# A nanobody at the strands and helices of a NifB/NifX protein

A tyrosine on a β-strand offers a binder both an aromatic face and a polar hydroxyl. At this site it has hydrophobic helix residues for neighbours and a glutamate just along its strand. The target is a NifB/NifX family molybdenum-iron cluster-binding protein from Sporomusaceae.

Target sequence: MARKVAIASSDGVFINQHFGRAQQFQIYALDAQLQKFVLEEVRQTQGICSQQQHQPSLLSEKVAALSDCQMVLASRIGPGAADALLERGIEPYVVADFIEDALEKIAVFWQRQRRFFS

Starting nanobody (VHH): QVQLQESGGGLVQAGGSLRLSCTASGRTSIIVTMGWFRQAPGKEREFVATVNLIFGSTDYADSVKGRFTISRDNAKNTVYLQMNSLKPEDTAVYYCAARARGRSSSLGGYQYWGQGTQVTVSS

The predicted pose of the binder on its target:
Amino acid sequence: MARKVAIASSDGVFINQHFGRAQQFQIYALDAQLQKFVLEEVRQTQGICSQQQHQPSLLSEKVAALSDCQMVLASRIGPGAADALLERGIEPYVVADFIEDALEKIAVFWQRQRRFFS
Amino acid sequence: QVQLQESGGGLVQAGGSLRLSCTASGRTSIIVTMGWFRQAPGKEREFVATVNLIFGSTDYADSVKGRFTISRDNAKNTVYLQMNSLKPEDTAVYYCAARARGRSSSLGGYQYWGQGTQVTVSS
Repeated sequence: MARKVAIASSDGVFINQHFGRAQQFQIYALDAQLQKFVLEEVRQTQGICSQQQHQPSLLSEKVAALSDCQMVLASRIGPGAADALLERGIEPYVVADFIEDALEKIAVFWQRQRRFFS
Repeated sequence: QVQLQESGGGLVQAGGSLRLSCTASGRTSIIVTMGWFRQAPGKEREFVATVNLIFGSTDYADSVKGRFTISRDNAKNTVYLQMNSLKPEDTAVYYCAARARGRSSSLGGYQYWGQGTQVTVSS
């Protein structure tokens, strides 16, 4: 089963987008053979208006579009979006870092979980 | 089951420093965030500081920013809170807390709590 991470980025280099406003996500999948994350696709999503009106159906639709991912990284994630992601089993993380560095940290953490017992 | 054990509390004069430690044991592989909350008598428990165990990012309450520093040693499953320039207003029981993956980052999403350690800052 491929482990996937969705990254809110406008330039494919830095995690620079607010989750709700992001119109595209870089979808990285862990390649079991290479033991490295590989960019699988750039997935388009609709930006959610930041005006004061909350639109639960638009948020639900955006979250559903990422339901194959285990994690979402964005420079900001509002509490309502974070809750919606968690309800779908997607871990939300607010990270302002280069994509490559963030993915390395995920790989290190997952490796330590496999080794760590007691 | 995750158990959290705090240490390092005590009595200190205003302007002084203390370092709190919290060590996690048990099913620690499910923990993604650890942090500190505090509760003064008659007040609600309030956020102090957190650190993300994957990315290392930290967050602080405005009232402690610049004075407190949270850090981690993942190899020891331990987080530290360095408290400098302590004020009488910092007097509280300090609780270590941990959030498992799949849980909300709000206060209610922290399922694992230590017993608390008293910090008293005298004038």

All structures and binding effects here come from computed models of the complex, not from measurement. Numbering is sequential along each chain and follows no antibody scheme.

At the start, the nanobody's CDR2 loop rests I54 against target Y93, I106 and F109, and F55 against target L73, Y93, V95, A102, K105 and I106. CDR3 meets target E91 through a salt bridge from R99, packing by R101 and a hydrogen bond from the G102 backbone. In CDR1, the S29 backbone bonds to target Q113. Each mutant is made from the incumbent, the best design so far, and compared with it.

## CDR2 and the target strand

With I30D, N52D and S57N, predicted affinity rises, and this mutant becomes the incumbent. D52 settles against target Y93, which the asparagine only grazes, and N57 hydrogen-bonds to the backbone of target V94, plausibly because it reaches farther than serine. Binder L53 gains contact with target F109, while D30 merely brushes target Q113. No single mutation can be credited.

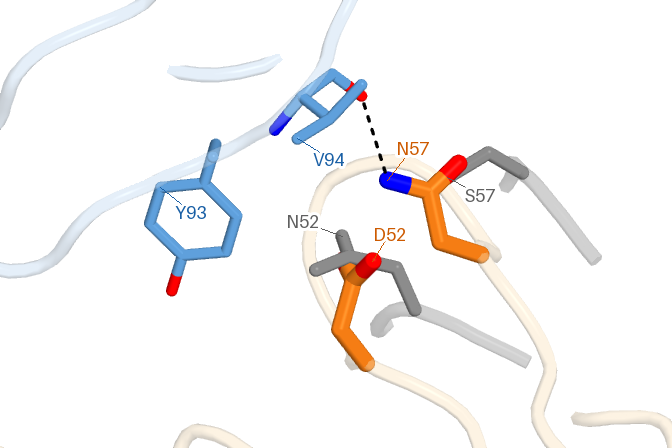
N52D and S57N beside target Y93 and V94, with old side chains gray, new ones orange and target residues blue. Here and below, any dashes link polar atoms that lie close in one sampled model; some don't hold up in repeat predictions, and the text doesn't count them.

The D30I, F55L mutant is predicted to bind much more weakly. Position 30 stays peripheral, but leucine at 55 loses target M71, L73 and A102. It probably fills this hollow between strands and helix less completely than a phenyl ring.

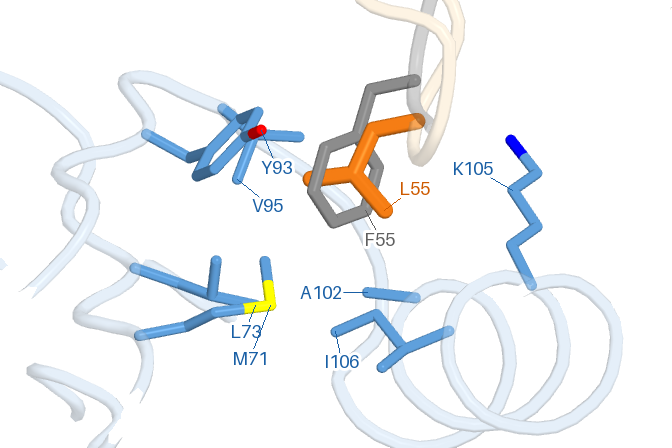
F55L among target M71, L73, Y93, V95, A102, K105 and I106.

Combining D30I, T33S and D52A lowers predicted affinity sharply. Neither new CDR1 residue holds a contact. Alanine at 52 leaves target Y93, and binder N57 loses its bond to target V94, suggesting that the aspartate helps position the loop.

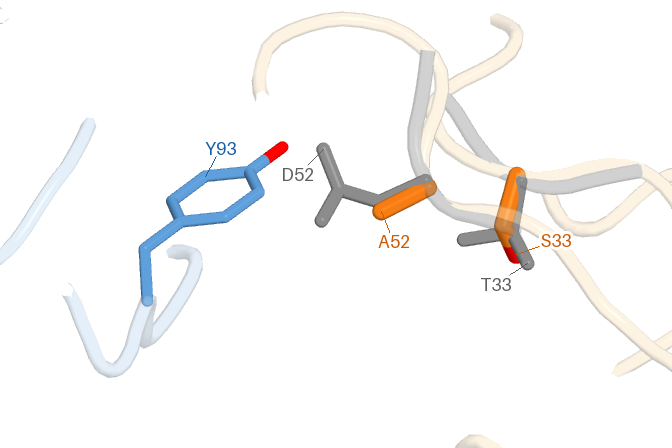
D52A and T33S, with target Y93.

## The flanking contacts of CDR1 and CDR3

For I31L, R99K and R103L, predicted affinity falls steeply. Positions 31 and 103 touch the target only lightly, before and after. Lysine at 99 keeps the positive charge yet loses the salt bridge to target E91, so arginine's reach and forked tip may matter.

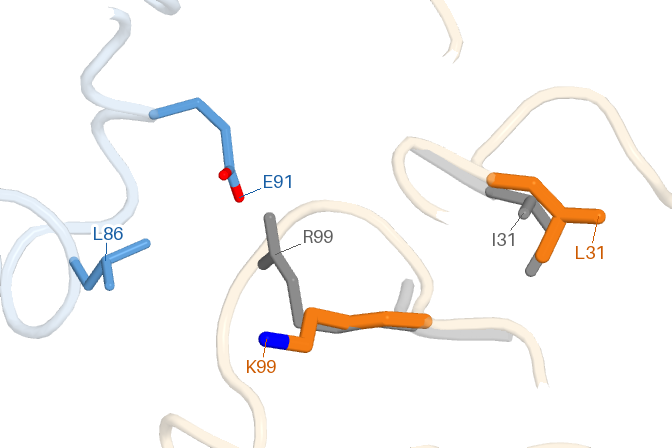
R99K and I31L, with target L86 and E91.

S29F with R99L is predicted to bind more weakly. F29 keeps the backbone bond to target Q113 and adds contact with target F116. Uncharged L99 cannot pair with target E91, however, and binder D52 slips off target Y93. These losses apparently outweigh the gain.

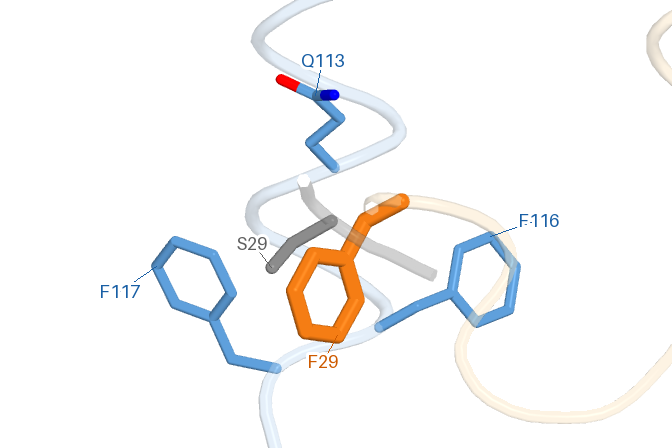
S29F near target Q113, F116 and F117.

When I31Q accompanies L53T, predicted affinity falls. Position 31 remains marginal, while the shorter, more polar threonine only skims target F109, where leucine lies against it. A new contact between binder I54 and target K105 does not appear to compensate.

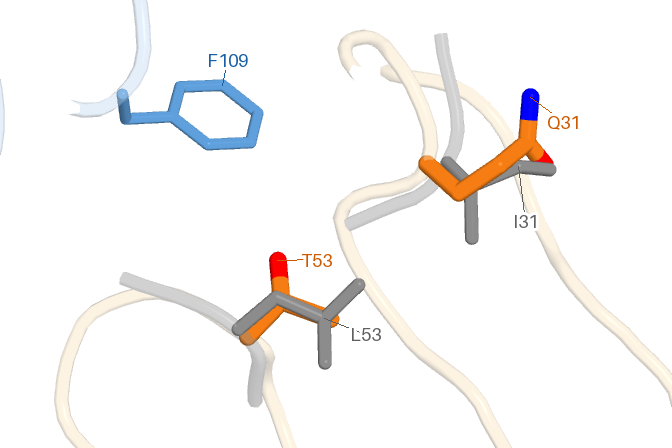
L53T and I31Q beside target F109.

## Between strand and helix

The mutant carrying D52H, N57D and R99F is predicted to bind far more weakly. It yields no reliable pose, so its contacts cannot explain the result. In the incumbent, the replaced side chains engage target Y93, V94 and E91 respectively, all along one strand.

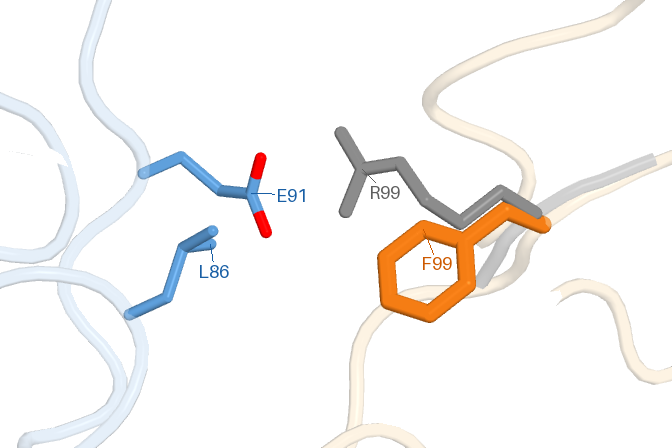
R99F near target L86 and E91, with the mutant laid onto the incumbent's pose.

I31L, L53N and I54E together bring a large fall in predicted affinity, and the binder's placement is again uncertain. The incumbent's L53 and I54 between them cover target Y93, I106 and F109. An amide and a carboxylate would probably be costly to bury on that largely nonpolar surface.

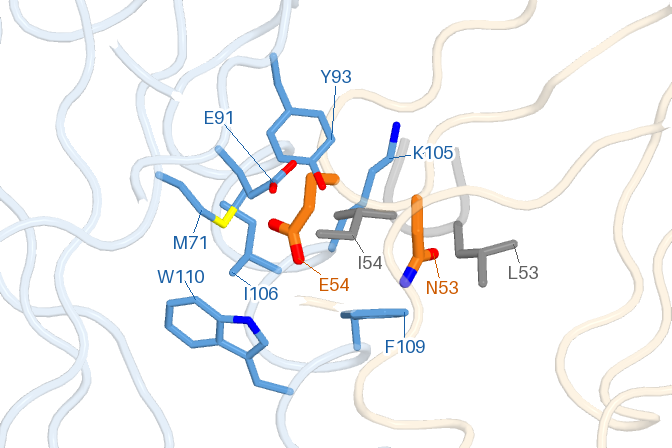
I54E and L53N superposed on the incumbent's pose, near target Y93, I106 and F109.

With F55Y and N57I, the nanobody is predicted to bind much more weakly. It docks differently: Y55 hydrogen-bonds to target D97 and leaves target M71, L73, Y93 and I106. I57 takes over part of that surface but cannot make asparagine's bond to target V94. New contacts can thus signal a displaced loop.

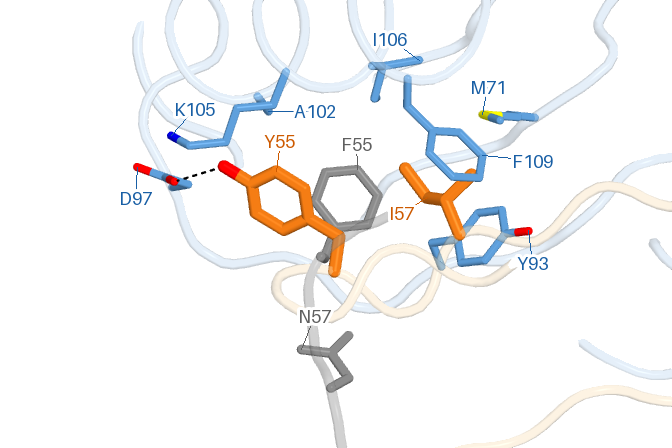
F55Y and N57I among target M71, Y93, D97, I106 and F109.

Predicted affinity for S29G, I54M and F55S is far lower, and no dependable pose emerges. Replacing the broadly engaged F55 ring with a small polar group is a likely cause, although the accompanying mutations may contribute.

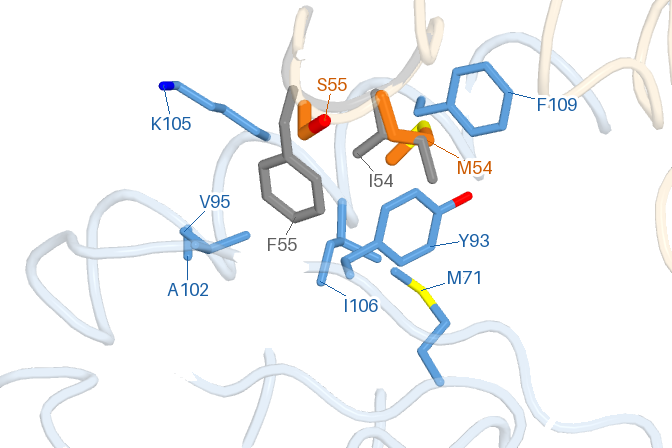
F55S and I54M laid onto the incumbent's pose, near target Y93, V95, I106 and F109.

## The edges of the site and the CDR2 tip

The S29E, S105R mutant is predicted to bind more tightly and becomes the incumbent. Where serine only grazes target L86, binder R105 lies against target L86 and P92, forms a salt bridge with target E91 and bonds to the P92 backbone. Arginine's long stem and charged tip seem well suited to this mixed surface. In CDR1, E29 makes only light contact and T28 takes over the backbone bond to target Q113. Binder R101 eases away from target E91.

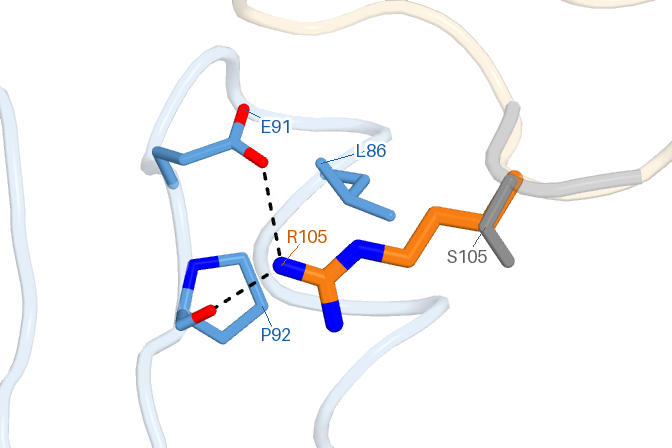
S105R beside target L86, E91 and P92.

T28I, L53V and F55K send predicted affinity far down. With no trustworthy pose, the reason is conjectural, but lysine would bring a charge into the mostly hydrophobic hollow that F55 occupies, close to the like charge of target K105.

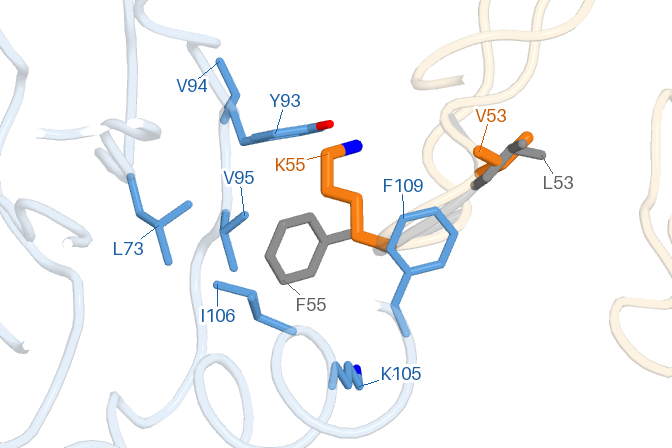
F55K and L53V placed on the incumbent's pose, near target L73, Y93, K105 and F109.

With T28W and L53M, predicted affinity is essentially unchanged, and the incumbent stays. W28 retains the backbone bond to target Q113 and reaches target F116, while methionine replaces leucine against target F109. Binder R101 also gains contacts with target Q70 and G89. The contacts do not explain why these additions bring no benefit.

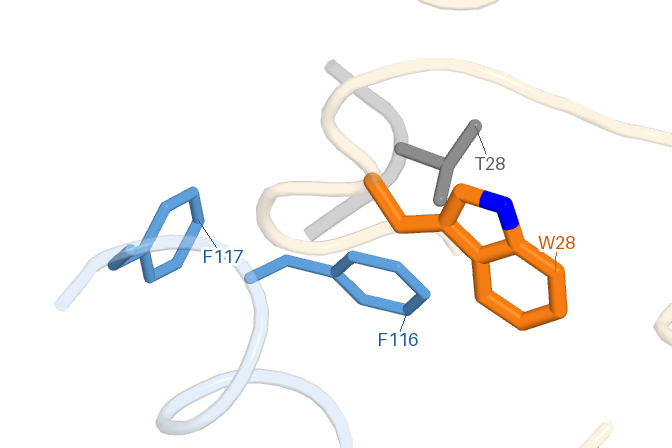
T28W beside target F116 and F117.

The pair D52G and L53K is predicted to weaken binding. K53 still lies against target F109, but G52 and I54 both lose target Y93, and the hydrogen bonds from binder T28 and N57 disappear. As with alanine, removing the aspartate may unsettle its neighbours.

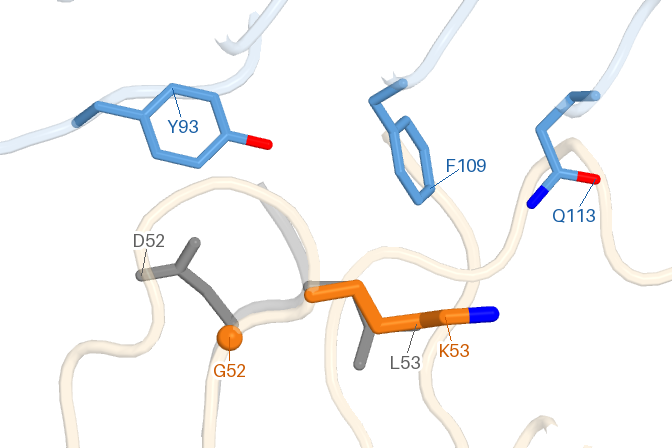
L53K and D52G, with target Y93, F109 and Q113.

## CDR1 and CDR3 at the aromatic face of the helix

For I31V, V32P and R101F, predicted affinity rises, and all three pass into the incumbent. Whereas R101 scarcely meets target E91, F101 nestles against target Q70, M71, E91, F109 and W110. P32 also rests on target F109, while V31 lacks its predecessor's backbone bond to target Q113. Framework N77 gains a hydrogen bond to target R112. Better burial of the helix's aromatic residues is a plausible explanation, though the mutations are not tested separately.

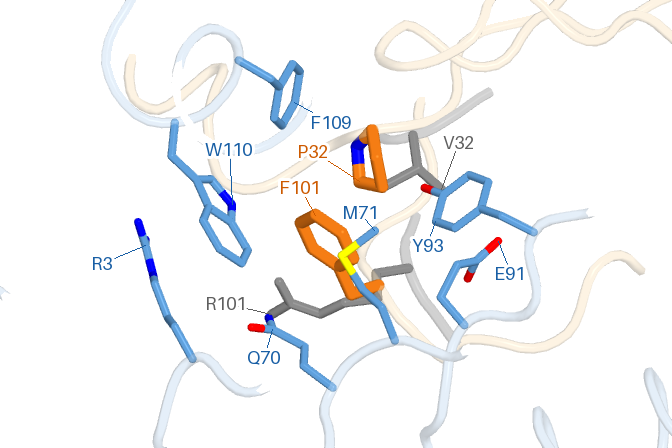
R101F and V32P among target Q70, M71, E91, F109 and W110.

The E29D, V31I, G108S mutant is predicted to bind far more weakly. In the incumbent, E29 now lies against target W110 and bonds to it through its own backbone; the shorter D29 only brushes target Q113. I31 remains marginal and S108 makes no lasting contact. Binder P32 loses target F109, and F101 loses target Q70 and M71, suggesting that the two loops seat together.

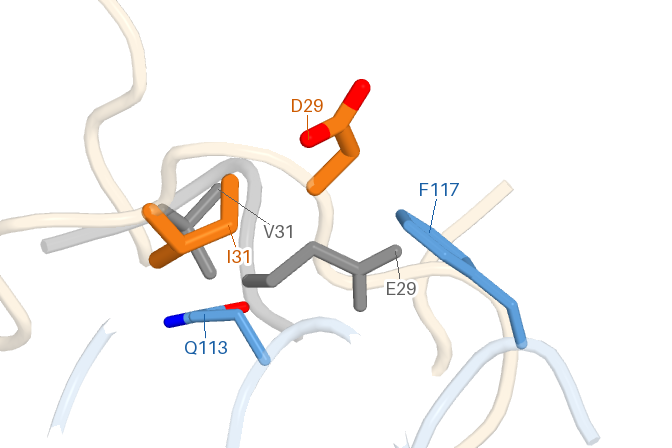
E29D and V31I near target Q113 and F117, with the old binder laid onto the new pose.

E29D with D30S and D52E also lowers predicted affinity greatly. D29 trades target W110 for target Q113 and a salt bridge with target R3. S30 has no stable partner, and E52 retains target Y93. Binder P32 again leaves target F109, F101 leaves target Q70, and N77 loses its bond. The shared E29D is suspect, but never isolated.

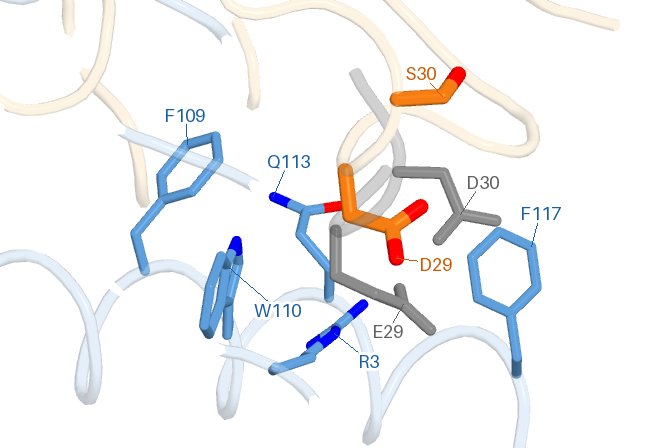
E29D and D30S near target R3, F109, W110 and Q113.

Under F101Y, G102L and R103W, predicted affinity falls a long way. Y101 hydrogen-bonds to target W110 but keeps its packing only with target E91. L102 loses the backbone bond to E91, W103 stays peripheral, and binder R105 loses its salt bridge and hydrogen bond. Added bulk may distort a turn that needs glycine.

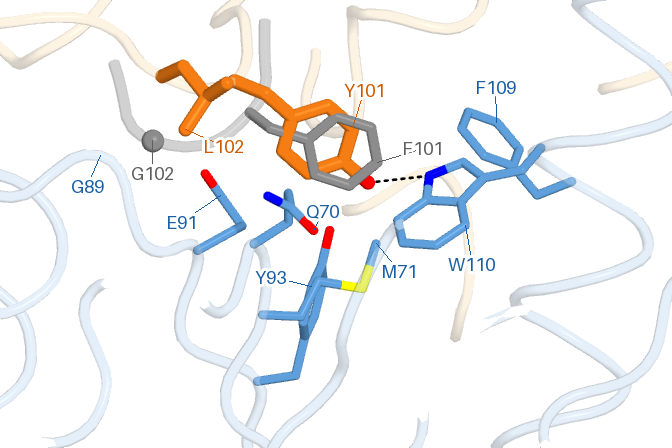
F101Y and G102L among target M71, G89, E91, F109 and W110.

## The interface as a whole

The best design overall carries S29E, I30D, I31V, V32P, N52D, S57N, R101F and S105R. It is predicted to bind far more tightly than the starting nanobody, and its interface is modelled with confidence.

Final sequence: QVQLQESGGGLVQAGGSLRLSCTASGRTEDVPTMGWFRQAPGKEREFVATVDLIFGNTDYADSVKGRFTISRDNAKNTVYLQMNSLKPEDTAVYYCAARAFGRSRSLGGYQYWGQGTQVTVSS

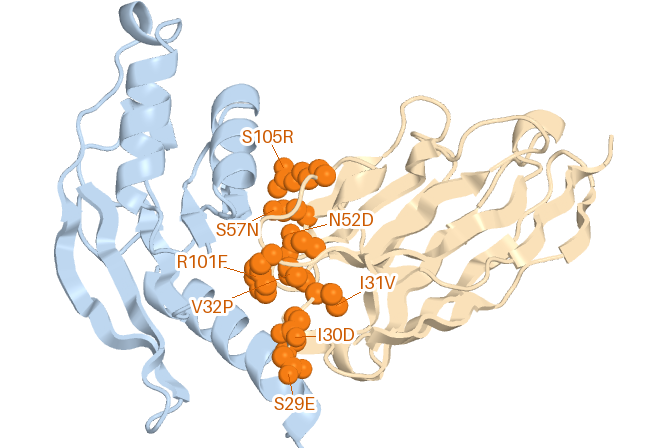
The final complex, with the target pale blue, the binder pale orange and side chains that differ from the start as orange spheres.

The predictions favor a hydrophobic centre: phenylalanine at binder position 55 between strands and helix, isoleucine at 54, and leucine or methionine at 53. Binder P32 and F101 extend that cover over target F109, with F101 also reaching W110.

Around this centre they favor well-placed polar groups. Binder D52 and N57 meet target Y93 and the V94 backbone, arginines at 99 and 105 join the G102 backbone around target E91, and binder E29 rests against target W110.

Because mutations come in groups, the warnings are inferences. The models disfavor small or charged residues at 54 and 55, shrinking residue 52, and bulk at 102. Even conservative swaps, including F55Y, F101Y, R99K and E29D, accompany large predicted losses, and a new contact is a poor trade when it unseats the existing packing.